User: The target is an IrrE N-terminal-like domain-containing protein from Paenibacillaceae.

Target sequence: MAIKQLVNQIVRKYGTNNPFKIASQKNIIVLFEPLGGMMGYFNTYKRIPMIHINEDLDEHDQKYTCAHELGHAFQHRNVNTPFLKRNTLQSIDKIEREANQFAVELLIPDKLLLEGMTIYEAASRCGVPEEVAHLKKPTKRSFWKDDDSYINF

Starting minibinder: MKFFEKFLKYLSQVFQLSPEQQKELEKLADEMFKKVEEAVKKGGDEKDFEKLFEEFEKKYGKKFEKNLILQLFAVVIMIVQ

In silico complex, binder last:
Amino acid sequence: MAIKQLVNQIVRKYGTNNPFKIASQKNIIVLFEPLGGMMGYFNTYKRIPMIHINEDLDEHDQKYTCAHELGHAFQHRNVNTPFLKRNTLQSIDKIEREANQFAVELLIPDKLLLEGMTIYEAASRCGVPEEVAHLKKPTKRSFWKDDDSYINF
Amino acid sequence: MKFFEKFLKYLSQVFQLSPEQQKELEKLADEMFKKVEEAVKKGGDEKDFEKLFEEFEKKYGKKFEKNLILQLFAVVIMIVQ
């Protein structure tokens, strides 16, 4: 299933794109603690999924971190931990890329772009780092890109 | 502890608790610590904790969502153990 389709199903199911509210309704524990230079991480304690967020981040980065770790919870929970530890660096990069794509799709509603907001304006408004904004996938309107009549984000 | 206080604030915000509910949350947390500590001291197993959770859900289920009770219970167990 494409990540955008998964995110759309989640937003419809939970009625929100707020990652903290989604986590609470999914019974994922969210903890704020000192993590030094790390943004956050996802783990399971006695079968209970947990998102750990660096308490020193600002609100936008905490929200993005929660969305990123939530991506692991929805997409990577079934990955066998010993198998993941034996994965190549390329496989690890894929897992992190998928979590970033999940966060970008969750935090930036398609509606903002359909209403004409540029991707970088939308990313800034929604707390998404500019470095990952390009991961946002186009909507059905983007299928008419060759006509150029609709492209002015 | 500051960690647990931050967790209670998080739960209060995400579940949109009233000030009255926030006071009740503190009472629930205190009761959970007491009961979980007793269960751990007696060598309680997973079934004992499941029974204890059901008791809290029965007692507090009209005041709090099950998800809140479960998340609070899980964090209390993590701290006690």

Model: All structures and binding effects here are computed, not measured, and may be mistaken.

User: After the K2R substitution in the binder, does binding go down?

Model: No, it is predicted to stay level. K2, in a loop, has no steady target contact. Arginine forms a salt bridge with target E55, while binder V14 loses contact with target K21. The new bridge brings no net gain, so the starting design remains the current lead.

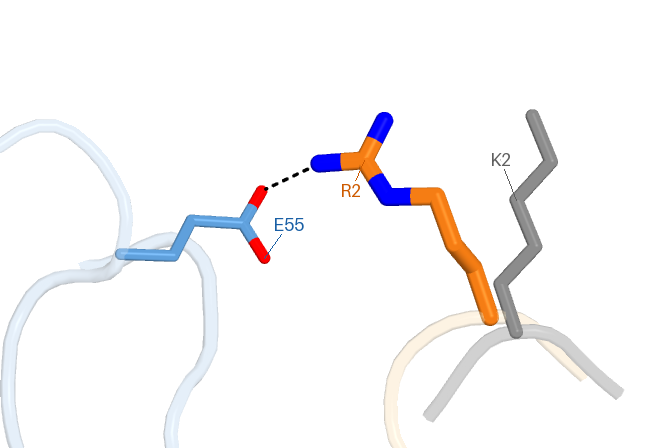
K2R beside target E55, with the old side chain gray, the new one orange and target residues blue, as in all close-ups. In every panel, a dashed line is a polar contact in that particular model; the text goes by what most predictions agree on, which may be fewer bonds.

User: Is E65Q an upgrade?

Model: No, more of a predicted sidegrade. Neither side chain holds a steady target contact from this loop, which may be why removing the charge matters little. Binder Q71 gains a hydrogen bond to target N27, but the substitution is not kept.

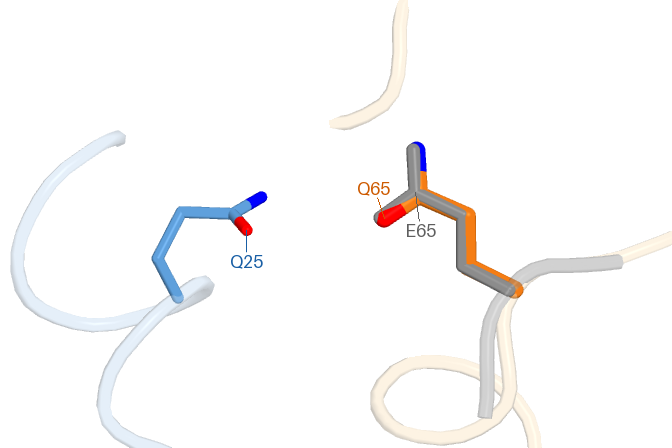
E65Q with target Q25.

User: In what direction, if any, would Y10E, F15S and Q71Y move binding?

Model: Sharply downward, the predictions say, with no reliable bound structure. In the lead, Y10 lies against target F20, V30 and F32 and hydrogen-bonds to the F20 backbone. Binder F15 rests on target S24, while binder Q71 bonds to that serine's backbone and touches target I29. Putting a charge against hydrophobic residues is probably costly, but the effects cannot be separated.

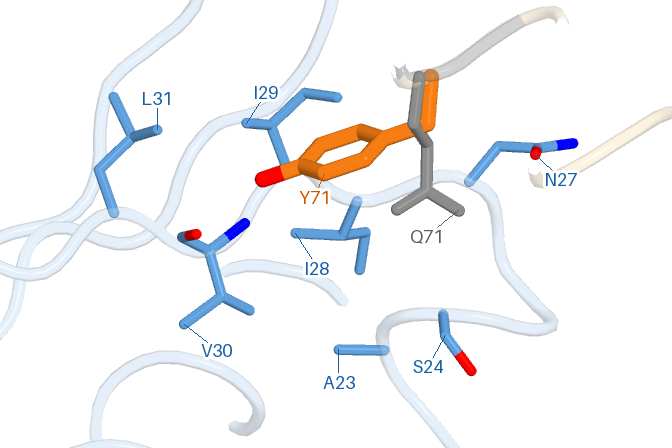
Q71Y overlaid on the lead's pose, near target S24, N27 and I29.

User: So if I introduce F7I, does binding go down?

Model: Yes, predicted binding drops steeply, and the binder can no longer be placed with confidence. F7, on its first helix, covers I29 and L31 on a target strand. Isoleucine is also hydrophobic, so the ring's reach and flat shape seem to matter.

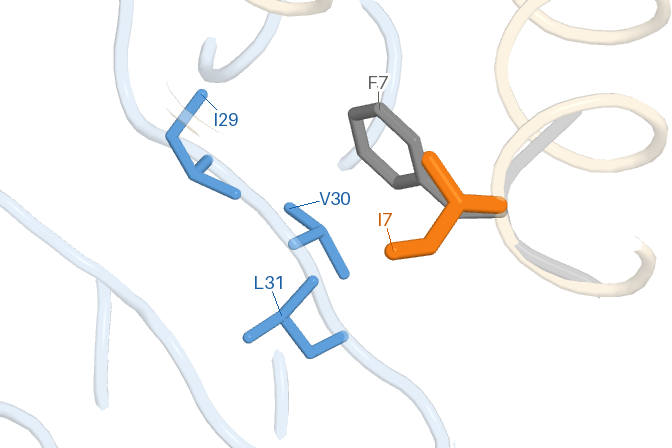
F7I overlaid on the lead's pose, by target I29, V30 and L31.

User: After K6R, Y10F and E65A, is binding weaker?

Model: Yes, it is predicted to be far weaker, with the placement uncertain. In the lead, K6 pairs with target E55 and E65 has no steady partner. Arginine keeps the charge and phenylalanine keeps the ring, but loses the hydroxyl available to bond with the target F20 backbone. That loss is a suspect, though this round does not isolate it.

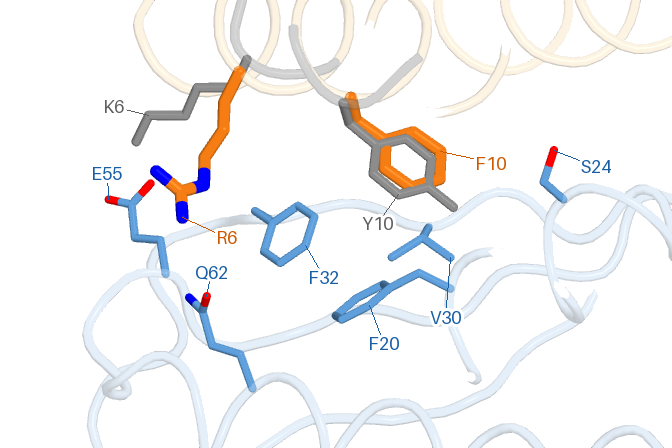
Y10F and K6R with target F20, V30, F32 and E55.

User: Is Y10I an upgrade?

Model: No, a large predicted downgrade, leaving no dependable complex. This substitution comes alone, so position 10 itself is sensitive. Isoleucine has neither tyrosine's hydroxyl nor its ring to span target F20, V30 and F32, and hydrophobicity alone appears insufficient.

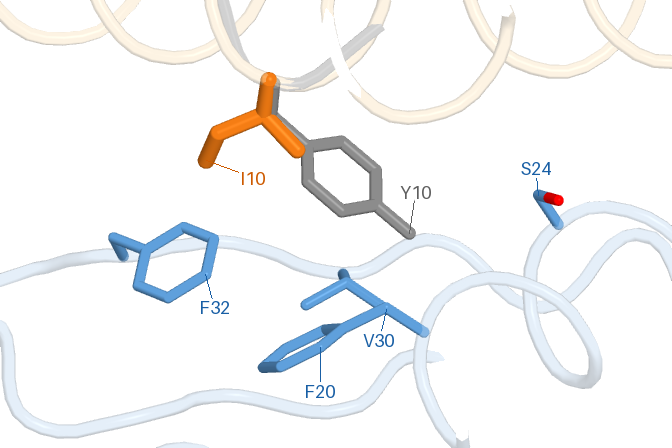
Y10I overlaid on the lead's pose, among target F20, S24, V30 and F32.

User: Which way would F3M, Y10E and Q81N move binding?

Model: Far downward in the model, with no convincing bound arrangement. F3 normally leans on target L31, and Q81 hydrogen-bonds to target K46. Methionine gives up a ring and asparagine shortens the reach, although losing binder Y10 might be enough by itself.

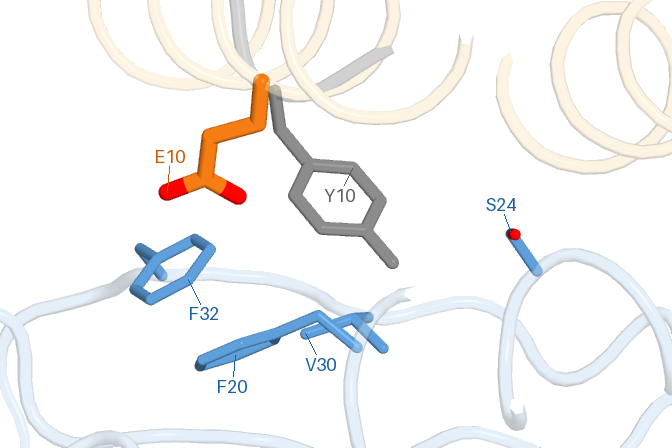
Y10E overlaid on the lead's pose, facing target F20, V30 and F32.

User: If I introduce K6H, V75M and Q81W, does binding drop?

Model: Yes, it is expected to drop heavily, and the binder's position becomes unclear. Histidine is a shorter, mostly neutral partner for target E55. Methionine lengthens a side chain already touching target I29, and tryptophan puts bulk where glutamine bonds to target K46. Any of these could contribute.

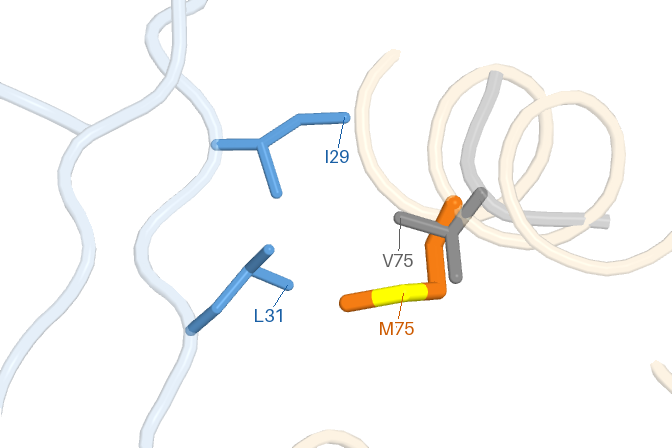
V75M beside target I29 and L31.

User: After F3I, Y10V and V75I, does binding go down?

Model: Yes, predicted binding goes down a long way, without a trustworthy complex. The binder loses the rings facing target L31 and the F20, V30 and F32 patch, and adds bulk at target I29. This fits the sensitivity of binder Y10 without establishing the cause.

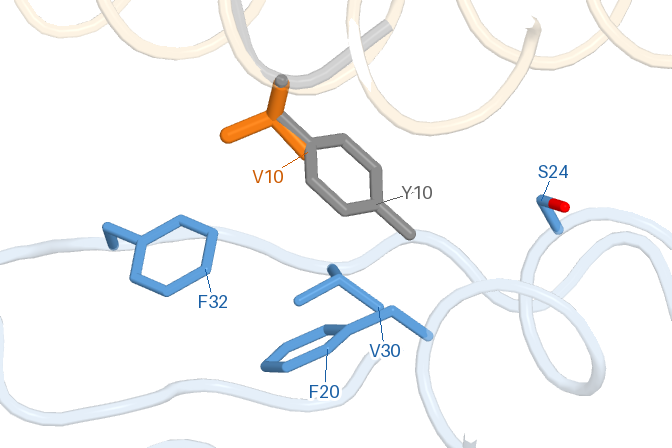
Y10V overlaid on the lead's pose, near target F20, V30 and F32.

User: Is E57L an upgrade?

Model: No, a sidegrade in the predictions. On the binder's third helix, neither glutamate nor leucine makes steady target contact, so the added hydrophobic surface presumably has no target surface to cover. The starting design still leads.

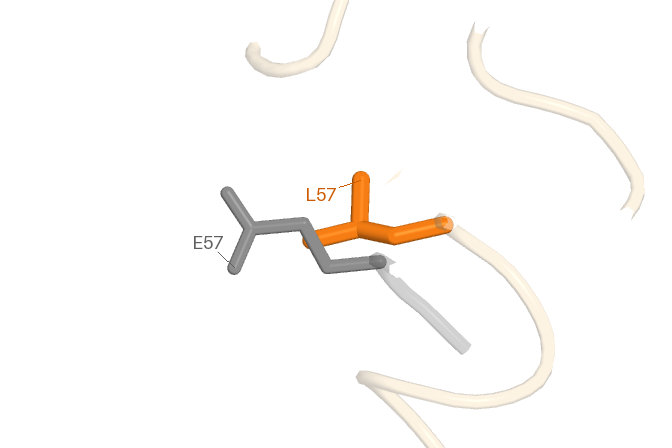
E57L, with no target residue close enough to draw.

User: Where would K6E, E65S and N67L take binding?

Model: Steeply downward, as modelled, with no settled placement. K6E puts a negative charge by target E55. Leucine cannot reproduce the side-chain hydrogen bonds from binder N67 to target N27 and the Q25 backbone. Both seem likelier causes than changing binder E65, which has no steady contact.

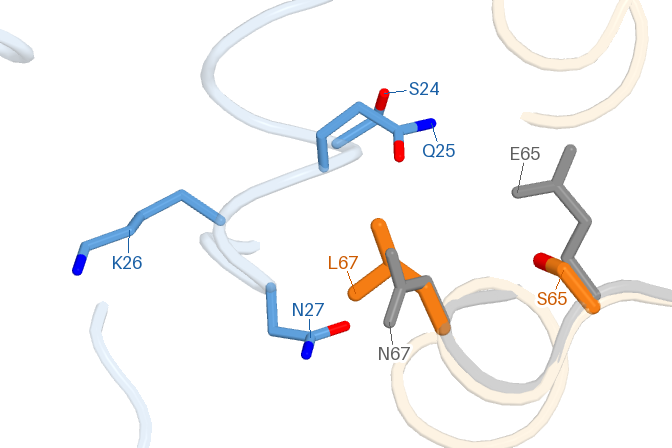
N67L and E65S overlaid on the lead's pose, near target S24, Q25 and N27.

User: So if I introduce only N67S, does binding go down?

Model: Yes, it is predicted to drop. Serine still hydrogen-bonds to target N27 but no longer nestles against it, and its backbone partner switches from target Q25 to S24. Binder V14 also loses target F20, K21 and S24. The shorter side chain may shift how the binder sits, so asparagine stays.

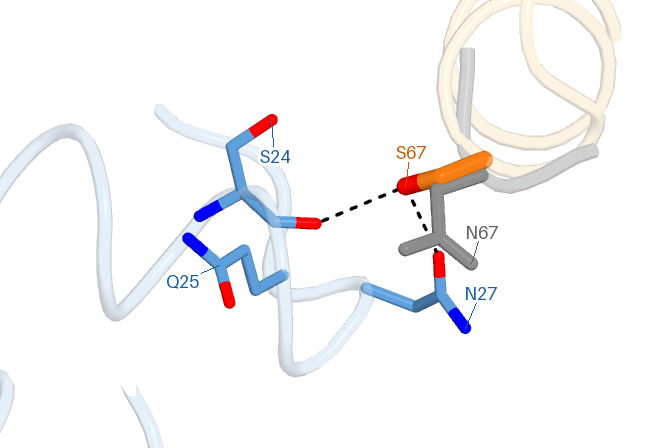
N67S with target S24, Q25 and N27.

User: After F7V, N67Y and M78W, is binding lower?

Model: Yes, much lower by prediction, and the bound arrangement is unresolved. Valine removes the ring over target I29 and L31. Large aromatics replace asparagine at target Q25 and N27, and methionine at target Y45 and M50. Crowding is possible, though F7I suggests that losing the ring could suffice.

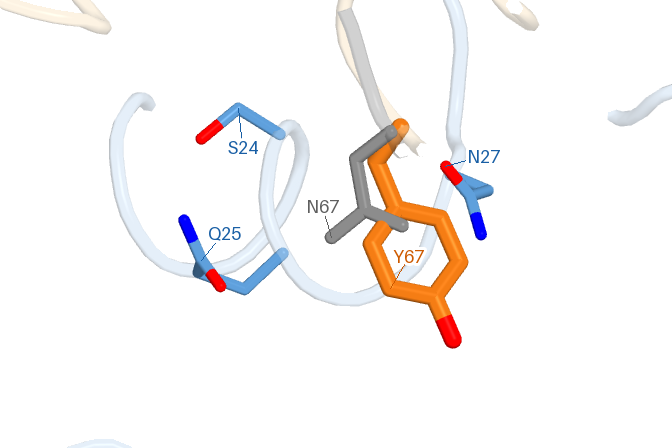
N67Y overlaid on the lead's pose, by target S24, Q25 and N27.

User: Are E46D, K62N and A74V an upgrade?

Model: Yes, a predicted upgrade, and all are carried into the current lead. On the fourth helix, A74 only grazes target I29 and I48, whereas valine settles against target I29 and Y45, plausibly filling spare room. Binder D46 forms a salt bridge with target K46 that glutamate lacked, while position 62 still has no steady contact. Binder F3 gains target E33, and binder Q81 moves its hydrogen bond from target K46 to Y45. No one substitution can take the credit.

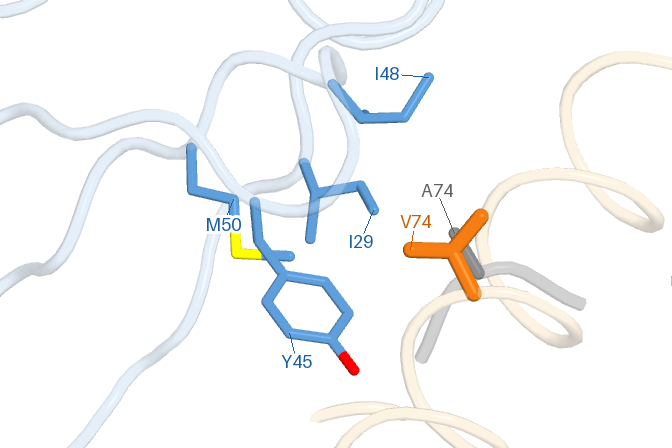
A74V among target I29, Y45, I48 and M50.

User: In what direction would K6N, F15Y and M32L move binding?

Model: Downward from the new lead, according to the predictions. Y15 keeps the contact with target S24 and adds a hydrogen bond, yet binder V14 loses target K21 and S24. Position 6 only brushes target F32 and E55 before and after, and binder position 32 has no steady contact. The lost packing may outweigh the new bond, and none is kept.

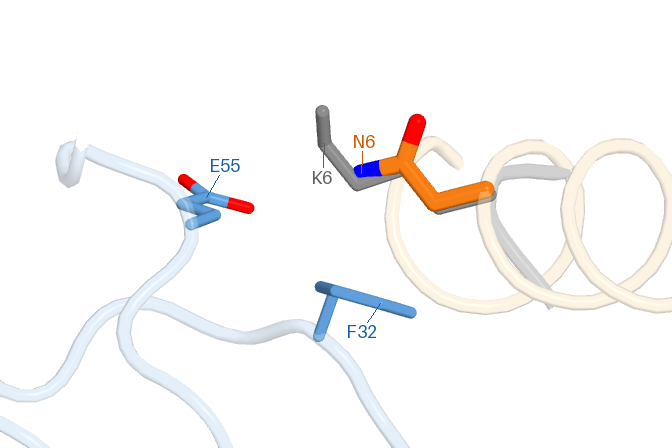
K6N near target F32 and E55.

User: So if I introduce L70F, does binding go down?

Model: No, predicted binding goes up. In the current lead, L70 hardly reaches target N27. Phenylalanine instead rests against target I48, and binder N67 gains a hydrogen bond to the target S24 backbone. The larger ring probably extends the hydrophobic contact around binder V74. L70F joins the lead.

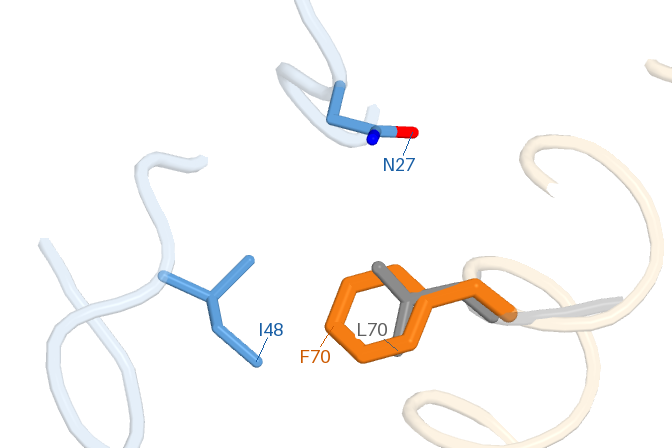
L70F with target N27 and I48.

User: After K6N, V74F and M78I, does binding weaken?

Model: Yes, it is predicted to weaken. K6 bridges to target E55 in this lead, while asparagine scarcely touches it. F74 adds target K46 to valine's contacts with I29, Y45 and I48, and binder I78 retains target Y45 and M50. However, binder F7 and V75 lose target I29, and binder Q81 loses its bond to target Y45. The ring may wedge its neighbours away, though it is not tested alone. The lead stands.

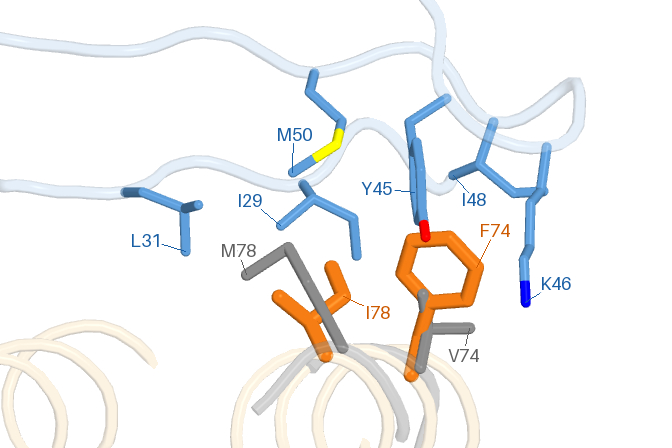
V74F and M78I around target I29, Y45, K46, I48 and M50.

User: Are F7I, F70Y and Q81M an upgrade?

Model: No, a severe predicted downgrade, with no reliable placement. Isoleucine again removes the ring from target I29 and L31, tyrosine adds a hydroxyl near target I48, and methionine gives up glutamine's bond to target Y45. F7I was already very damaging alone, so this says little about the others.

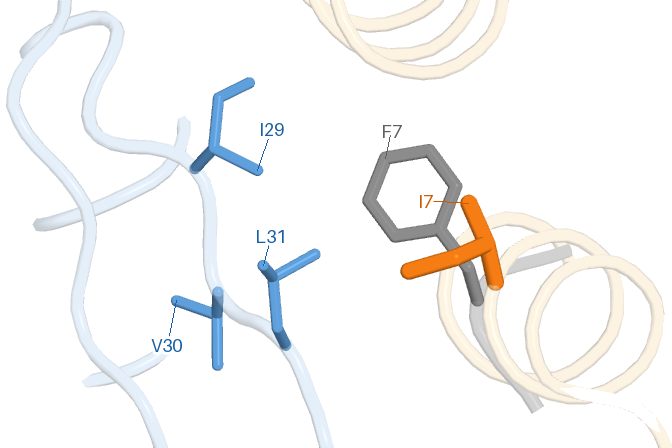
F7I beside target I29, V30 and L31.

User: Which design comes out best overall?

Model: The one carrying E46D, K62N, L70F and A74V. It is predicted to bind far better than the start, with a confidently modelled interface.

Final sequence: MKFFEKFLKYLSQVFQLSPEQQKELEKLADEMFKKVEEAVKKGGDDKDFEKLFEEFEKKYGNKFEKNLIFQLFVVVIMIVQ

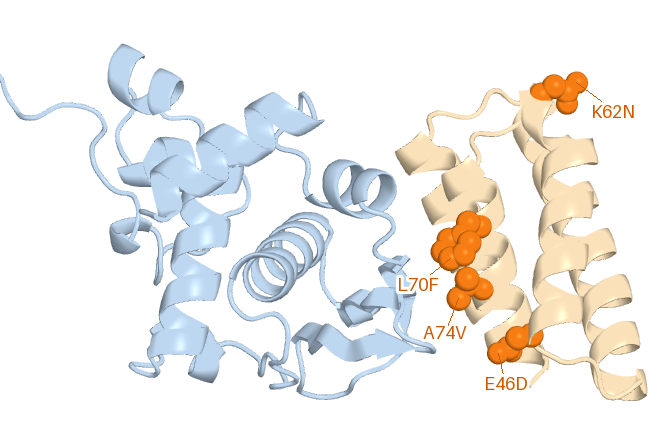
The final complex, with the target pale blue, the binder pale orange and side chains that differ from the start as orange spheres.

User: What does this target want from a binder?

Model: The predictions favor hydrophobic cover for its strands, supplied by the binder's first and fourth helices. On the first, keep aromatic F7 over target I29 and L31, and Y10 against target F20, V30 and F32. Binder F3, V14 and F15 extend that surface, while positive K6 meets target E55.

On the fourth, they favor a ring at 70 against target I48, compact valines at 74 and 75 by target I29, and flexible M78 on target Y45 and M50. Binder amides provide hydrogen bonds, from N67 and Q71 to the target S24 backbone and from terminal Q81 to target Y45. Only positions 7, 10, 67 and 70 in this interface are tested singly, so the other preferences are less certain.

The predictions argue against replacing the binder's rings at 7 and 10 with branched side chains, shortening N67 and, more tentatively, putting a large ring at 74. An added salt bridge or hydrogen bond is not enough in itself, especially when neighbouring packing is lost.